A tryptophan near the C-terminus marks one end of this site on a pullulanase from Paenibacillaceae, or possibly a single domain of it. The binder is an antibody Fv.

Target sequence: MFTITEFEVNKIKDPFGIVIGDRYEFRLDLDIEEDDELYTESGVYVRVIFRVDGEESSVVKYELHERGSGNYLDFDLEEEEEQFIESFCKENFSKWNQ

Starting heavy and light chains: VH: EVQLVESGGGLIQPGGSLRLSCVVSGFPVGATSMSWIRQAPGKGLEWVSVIITDSNILYADSVKGRFTISRDSSQNTLYLQMNSLRAEDTAVYYCARGYLSLYAWGQGTLVTVSS VL: DIQMTQSPSPLSASVGDRVTITCQASQDVKLRLNWYQQKPGKAPKLLIHDASYLQAGVPSRFSGSGSGTDFTFTISSLQPEDIATYYCQQGRKSPVTFGGGTKVEIK

The two are predicted to dock like this:
Amino acid sequence: MFTITEFEVNKIKDPFGIVIGDRYEFRLDLDIEEDDELYTESGVYVRVIFRVDGEESSVVKYELHERGSGNYLDFDLEEEEEQFIESFCKENFSKWNQ
Amino acid sequence: EVQLVESGGGLIQPGGSLRLSCVVSGFPVGATSMSWIRQAPGKGLEWVSVIITDSNILYADSVKGRFTISRDSSQNTLYLQMNSLRAEDTAVYYCARGYLSLYAWGQGTLVTVSS
Amino acid sequence: DIQMTQSPSPLSASVGDRVTITCQASQDVKLRLNWYQQKPGKAPKLLIHDASYLQAGVPSRFSGSGSGTDFTFTISSLQPEDIATYYCQQGRKSPVTFGGGTKVEIK
């Protein structure tokens, strides 16, 4: 299991009011062990789109990217890792609203 | 536009305490990892502390137990509480956005610890 | 902690010169190496992240290369506004650490 060593969250603007609820974009820089299949020399971050509608919230999508280049990495997170990411987003999305 | 403005520096005797403030504009202070970096007069840069999240905070060995990083979302301000100050803590203190890479920096505030 | 060693320090050069600064890490930092510019009396500014990637708005005369323990920062044609101290910084292992700086002066 990786840890988060650096993060950023931004609220996605919806000036036309098309989307129900609020959406947030997270960038989560990961500390990944060298023997992990996700490991890269430049490091990995996860881009997460997180939706909040009242009490309901969920991850809409996530993408793995290589630091530096920004290149997309075609990997899927394990269920435990996805739940970790979702919990992080639930705990931290409101930091934008404060 | 992103701005970080430090304040609270000054002259203090060894063993004293100061609290530094970093007022952030252009983004919420809780929406990113935030660091303190210091630079002794005429010397290089030294990382001091980072708040990655409210539950994940790191300190340089030289300041552990004496310094506390925190933030106040209502005032959009990052803090560094510095206790038991020593002469070697004399430096310009910068707040910065990030940790692994330090993307935006304030102008700094000078802390002088001298008898 | 990973120690970062820069050379030369200081460095004098003429306007238009190619300037090269090296940075050596005491342990393998892979590509996790950043470069900052600090002009006199000012805060540092991130120029290059992850060894070779320029921050937005940074002039193309600045470049970085290297991996592992040996890194190079280059100004292809020194300009008067490039007078500053340049710092490398590794972001591979906590705590992040900086080189001692290279002061670049016009002779």
């Amino acid at each position: 299991m990786f840890t988060i060593t650096e993060f950023e969250v931004n609220k996605i603007k919806d000036p036309f009011g098309i989307v129900i609820g609020d959406r947030y974009e997270f960038r989560l820089d990961l500390d990944i062990e060298e023997d992990d299949e996700l490991y890269t020399e430049s490091g990995v971050y996860v881009r997460v789109i997180f939706r909040v509608d009242g009490e309901e919230s969920s991850v809409v999508k996530y993408e793995l990217h290589e630091r530096g280049s920004g290149n997309y990495l075609d990997f899927d997170l394990e269920e435990e890792e996805e739940q970790f990411i979702e919990s992080f987003c639930k705990e931290n999305f409101s930091k934008w609203n404060q | 536009e992103v701005q970080l403005v430090e304040s609270g520096g000054g002259l203090i005797q060894p063993g004293g305490s100061l609290r530094l403030s970093c007022v952030v504009s252009g983004f919420p202070v809780g929406a990113t990892s935030m660091s303190w970096i210091r630079q002794a007069p005429g010397k290089g840069l030294e990382w001091v502390s980072v708040i990655i999240t409210d539950s994940n905070i790191l300190y340089a060995d030289s300041v552990k137990g004496r310094f506390t990083i925190s933030r106040d979302s209502s005032q959009n301000t990052l803090y560094l509480q510095m206790n038991s100050l020593r002469a070697e803590d004399t430096a310009v203190y910068y707040c910065a956005r990030g940790y692994l890479s330090l993307y935006a920096w304030g102008q700094g505030t000078l802390v002088t610890v001298s008898s | 902690d990973i120690q970062m060693t820069q050379s030369p320090s200081p460095l004098s050069a003429s306007v238009g010169d190619r300037v090269t600064i090296t940075c050596q890490a005491s342990q393998d930092v892979k590509l996790r190496l950043n470069w900052y510019q600090q002009k006199p009396g000012k805060a540092p500014k991130l120029l290059i992240h992850d060894a070779s990637y320029l921050q937005a708005g940074v002039p193309s005369r600045f470049s970085g290369s290297g991996s592992g323990t040996d890194f190079t920062f280059t100004i292809s044609s020194l300009q008067p506004e490039d007078i500053a101290t340049y710092y490398c910084q590794q972001g591979r292992k906590s705590p992040v650490t900086f080189g001692g700086g290279t002061k670049v002066e016009i002779k």

All structures and binding effects here come from computation rather than measurement. Numbering is sequential along each chain. Antibody residues are marked heavy or light, and unmarked residues belong to the target.

That tryptophan, Trp96, sits in a helix with Phe88 and Lys95. The heavy chain meets this helix and the strand from Thr5 to Val9, while the light chain covers the loops bearing Glu34, Ser42 and Arg67.

## Heavy 31 and light 53

Heavy A31G with light Y53F produces looser predicted binding than the starting design. In CDR-H1, glycine keeps the backbone hydrogen bond to Val9 but lacks the methyl group that rested on Trp96. In CDR-L2, phenylalanine covers Gly68 and Ser69 as tyrosine did, although light Asp50 loses its hydrogen bond to the Gly68 backbone. Either loss could matter.

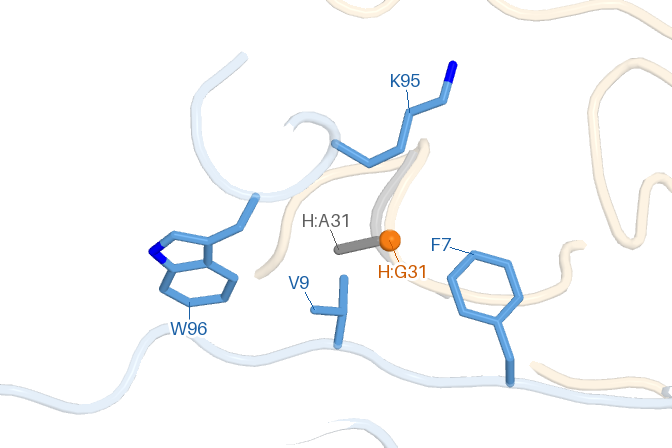
Heavy A31G near Val9 and Trp96, with the old side chain gray, the new one orange and target residues blue. Here and below, any dashes link polar atoms that lie close in one sampled model; the text counts only contacts that most of the models share.

## Heavy 28 and 101

Upon heavy P28K and S101R, the complex is predicted to form less readily. The lysine still touches Trp96, but in CDR-H3 the serine's hydrogen bond to Arg67 gives way to an arginine close to Arg27. Repulsion is a plausible cost, and light Arg92 also loses its salt bridge to Glu34.

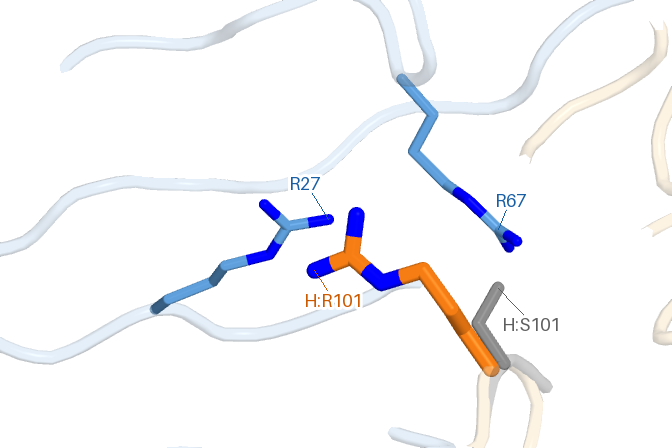
Heavy S101R with target Arg27 and Arg67.

## Heavy 28 and light 30

For heavy P28L with light K30I, the model expects binding to fall sharply. Leucine stays against Trp96. In CDR-L1, isoleucine lies against Tyr39 and Glu41 but cannot replace the lysine's salt bridge to Glu34, and light Arg32 and Asp50 lose contacts too. This acidic loop probably prefers a positive partner, though the proline substitution may share the blame.

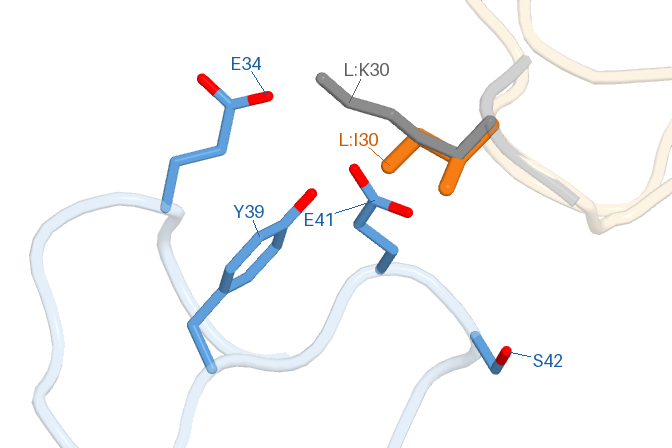
Light K30I among target Glu34, Tyr39, Glu41 and Ser42.

## Heavy 32 and 53

For the heavy T32D and T53Y variant, predicted affinity falls far below that of the best design so far. The antibody cannot be placed reliably, so only the old contacts guide us. Heavy Thr32 bonded to the Phe7 backbone, and heavy Thr53 in CDR-H2 nestled against Phe7 and Phe88. Aspartate may be unwelcome near Glu8, and tyrosine may be too large.

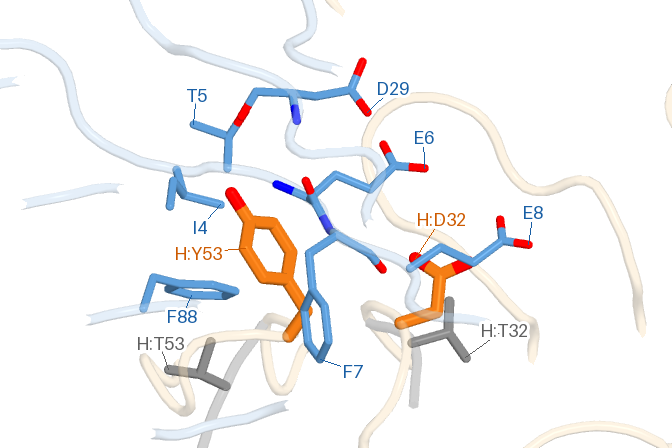
Heavy T32D and T53Y laid onto the earlier pose, near target Phe7, Glu8 and Phe88.

## Heavy 52 and 103

Here heavy I52F and Y103F are examined. Modelled binding is greatly diminished, and the pose is again uncertain. Heavy Ile52 sat against Thr5, whereas heavy Tyr103 only grazed Glu6 and Arg27. I suspect the rigid ring crowds Thr5, but the pair does not isolate that effect.

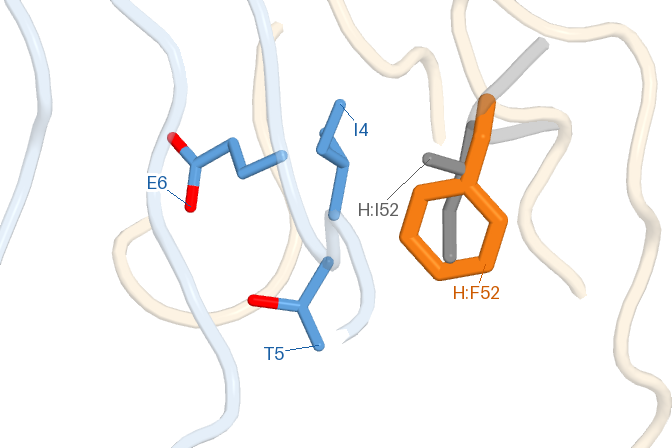
Heavy I52F laid onto the earlier pose, beside target Ile4, Thr5 and Glu6.

## Heavy 33

With heavy S33T, the binder is predicted to hold the target more firmly. Threonine keeps the serine's packing against Glu6 and its hydrogen bonds to the Phe7 backbone, while heavy Tyr99 gains a backbone hydrogen bond to Glu6. Branched side chains like threonine favor extended backbones, which may steady the pairing with the target strand. This becomes the best design so far.

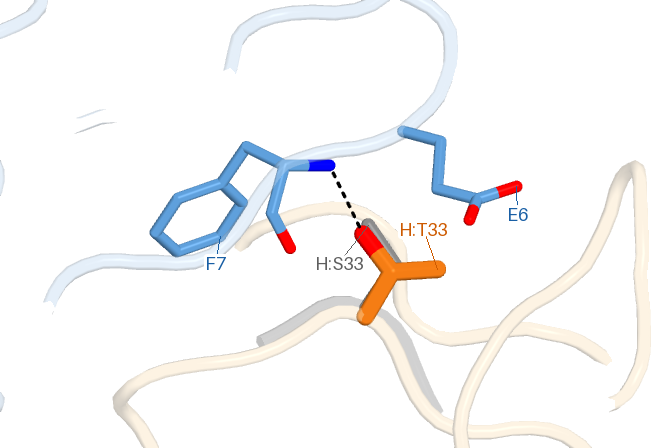
Heavy S33T against target Glu6 and Phe7.

## Heavy 28

Heavy P28N, compared with the best design so far, produces looser predicted binding. Asparagine keeps the contact with Trp96 and even adds a hydrogen bond to its backbone, so the contacts do not explain the result. Lysine and leucine also touched Trp96 in designs that fared worse, which suggests that proline's rigidity helps shape CDR-H1.

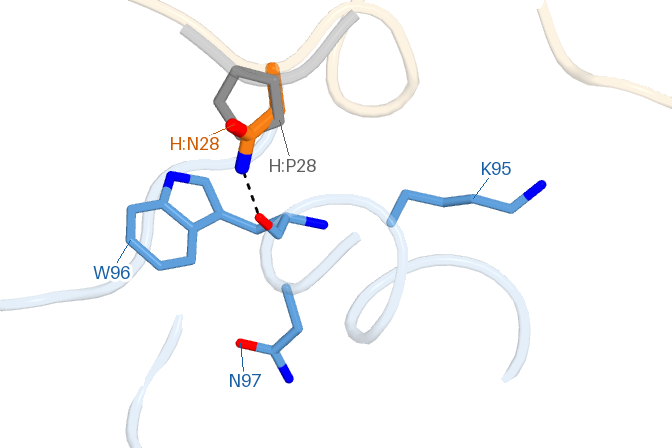
Heavy P28N beside target Lys95, Trp96 and Asn97.

## Heavy 30 and 98

Upon heavy G30A and G98I, the modelled complex forms much less readily. Both glycines had little contact with the target, and now alanine reaches Lys95 and isoleucine reaches Glu6. However, heavy Tyr99 and Leu100 pick up different partners, losing a backbone hydrogen bond and packing with Glu6, respectively. The added bulk may displace CDR-H3, or the loops may need glycine's flexibility.

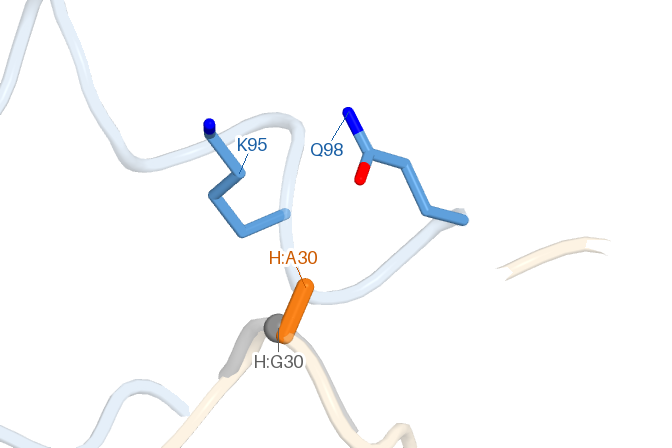
Heavy G30A near target Lys95 and Gln98.

## Heavy 52 and light 50

For heavy I52W with light D50W, the model expects binding to fall steeply, and it finds no dependable pose. Another large ring replaces the isoleucine beside Thr5. Light Asp50 had a salt bridge to Arg67 and a hydrogen bond to the Gly68 backbone, and tryptophan offers no matching charge. Either substitution could be responsible.

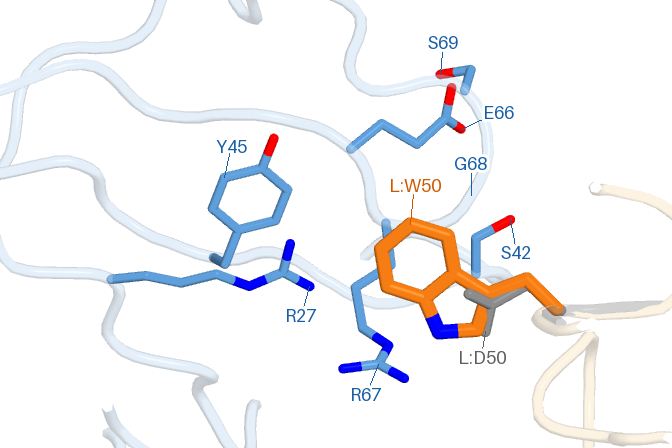
Light D50W laid onto the earlier pose, near target Arg67, Gly68 and Ser69.

## Heavy 103 and light 92

For the heavy Y103K and light R92K variant, predicted affinity rises. In CDR-H3, lysine turns a marginal contact into a salt bridge with Glu6. In CDR-L3, the shorter lysine gives up the arginine's bridge to Glu34, and elsewhere heavy Ser101 releases Arg67 and light Leu31 leaves Ser42. The new charge pair on the acidic strand is the likeliest benefit, though it is not tested alone. Both substitutions are carried forward.

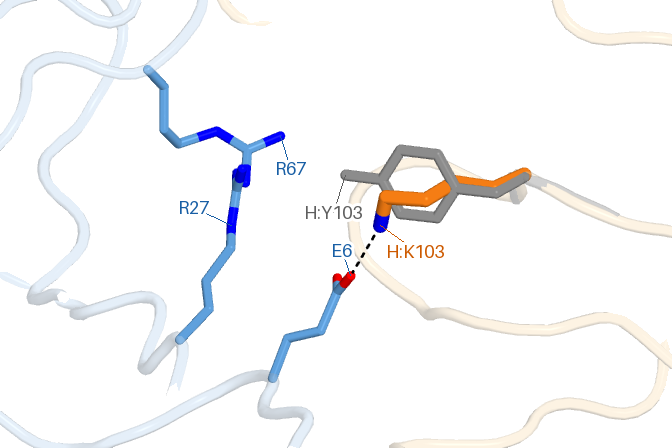
Heavy Y103K with target Glu6, Arg27 and Arg67.

## Heavy 52 and light 32

Here heavy I52K and light R32T are examined. Predicted binding is severely diminished. Lysine scarcely reaches Thr5, and threonine loses the arginine's packing and hydrogen bond at Ser42. Removing a positive charge near Arg67 might have helped, but any relief seems outweighed. Heavy Thr33 also loses its hydrogen bonds to Phe7, suggesting that the strand pairing slips despite new bonds nearby.

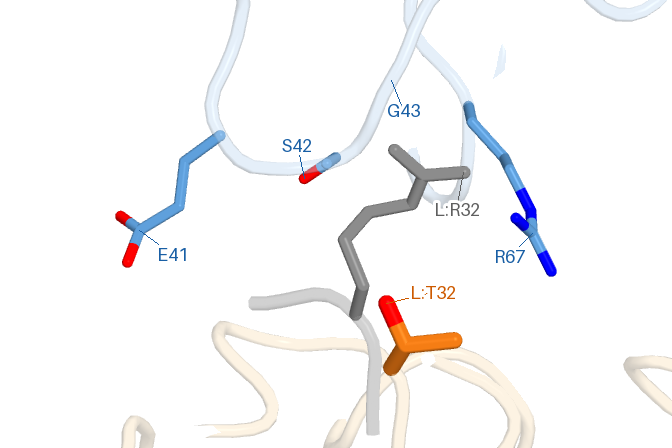
Light R32T near target Glu41, Ser42 and Arg67.

## Heavy 99 and 100

With heavy Y99N and L100T, the binder is expected to grip the target more firmly. Asparagine keeps the backbone hydrogen bond to Glu6, packs against that residue and adds a hydrogen bond to the Thr5 backbone. Threonine gives up most of the leucine's contacts, while heavy Ser101 regains Arg67. Smaller polar side chains may let CDR-H3 settle against the strand. Both enter the best design so far.

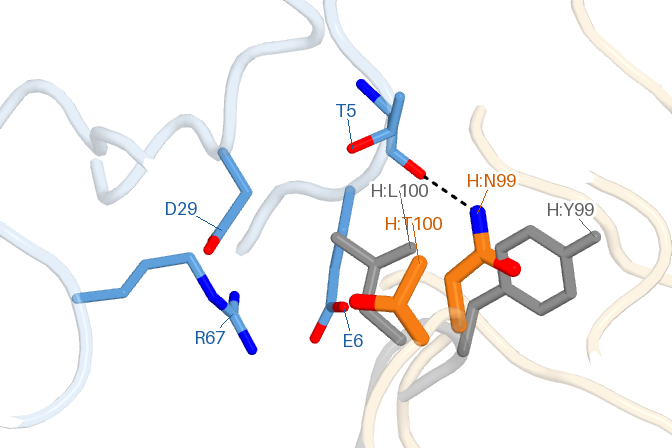
Heavy Y99N and L100T near target Thr5, Glu6 and Arg67.

## Heavy 54 and 98

Heavy D54N with G98W produces looser predicted binding than the best design so far. Neutral asparagine loses the CDR-H2 salt bridge to Lys95. Tryptophan spreads over Glu6, Glu8 and Arg27 and hydrogen bonds to Glu8, and heavy Thr100 engages Glu6, but heavy Ser101 loses Arg67. As with isoleucine at heavy 98, added contact brings no net gain, though the lost charge pair could account for this result.

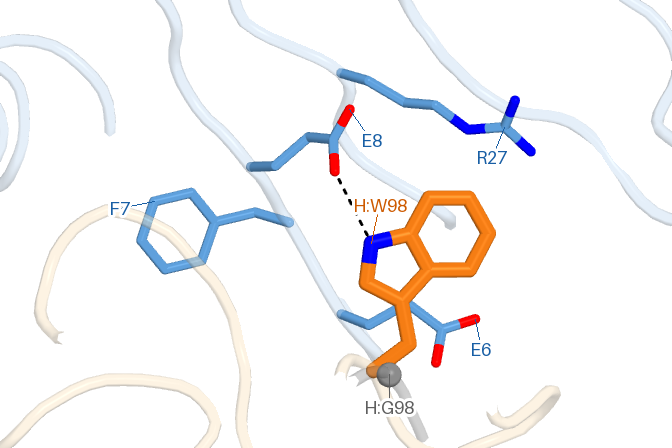
Heavy G98W among target Glu6, Glu8 and Arg27.

## Heavy 33 and light 31

Upon heavy T33S and light L31K, the complex is predicted to form less readily. Serine makes the same contacts as threonine, but undoes a substitution that helped on its own. Lysine keeps the leucine's backbone bond and packing with Glu41 while losing Ser42, and light Asp28 now lies close to the similarly charged Glu34. Both substitutions may contribute.

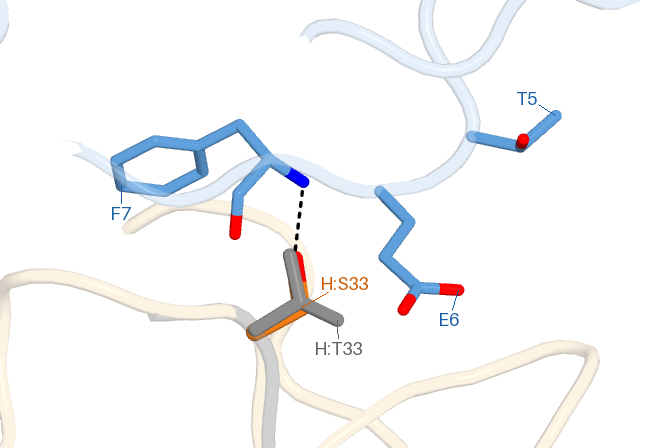
Heavy T33S beside target Thr5, Glu6 and Phe7.

## Heavy 32 and light 53

For heavy T32W with light Y53L, the model expects binding to fall a long way. Tryptophan presses on Glu8, which threonine only brushed, and leucine keeps Gly68 but loses Ser69. Light Leu31 also parts from Glu41, and heavy Ser101 from Arg67. Such scattered losses suggest that the Fv shifts, perhaps to accommodate the tryptophan.

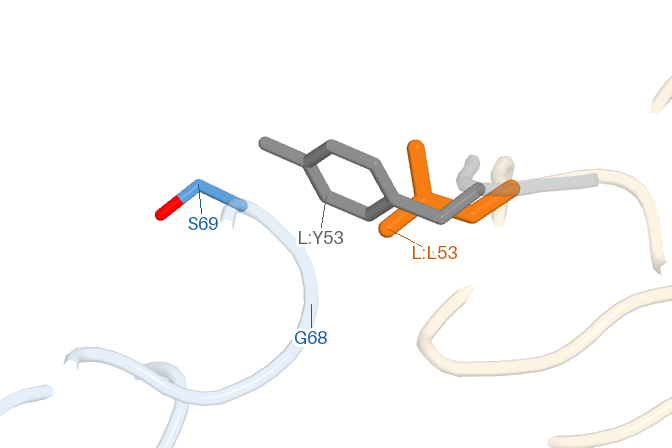
Light Y53L over target Gly68 and Ser69.

## What the target wants

The best design overall carries heavy S33T, Y99N, L100T and Y103K with light R92K. It is predicted to bind far better than the start, and its interface is modelled with confidence.

Final heavy and light chains: VH: EVQLVESGGGLIQPGGSLRLSCVVSGFPVGATTMSWIRQAPGKGLEWVSVIITDSNILYADSVKGRFTISRDSSQNTLYLQMNSLRAEDTAVYYCARGNTSLKAWGQGTLVTVSS VL: DIQMTQSPSPLSASVGDRVTITCQASQDVKLRLNWYQQKPGKAPKLLIHDASYLQAGVPSRFSGSGSGTDFTFTISSLQPEDIATYYCQQGKKSPVTFGGGTKVEIK

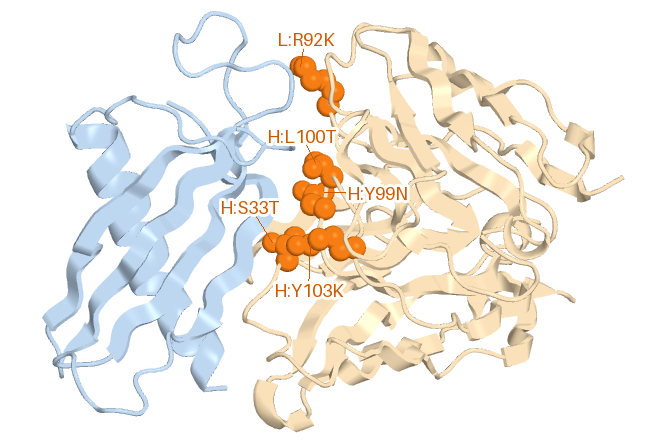
The final complex, with the target pale blue, the binder pale orange and side chains that differ from the start as orange spheres.

The predictions favor compact residues that hydrogen bond along the target strand: heavy Ala31 at Val9, heavy Thr33 at Phe7, and heavy Asn99 at Thr5 and Glu6. Modest side chains supply packing nearby, with heavy Pro28 on Trp96, heavy Ile52 on Thr5, and heavy Thr53 on Phe7 and Phe88. Light Leu31 and Arg32 hold Ser42, and light Tyr53 covers Gly68 and Ser69.

They also favor complementary charges. Heavy Arg97 and Lys103 meet the acidic strand, both pairing with Glu8 in the final model, and light Lys30 meets Glu34. Heavy Asp54 answers Lys95, while light Asp50 and the small, polar heavy Ser101 engage Arg67.

The modelled results argue against replacing heavy Pro28. More tentatively, since these substitutions came in pairs, they argue against bulk at heavy 32, 52, 53 and 98, positive charge at heavy 101, and removing the salt bridges to Lys95 and Arg67 or the one from light Lys30.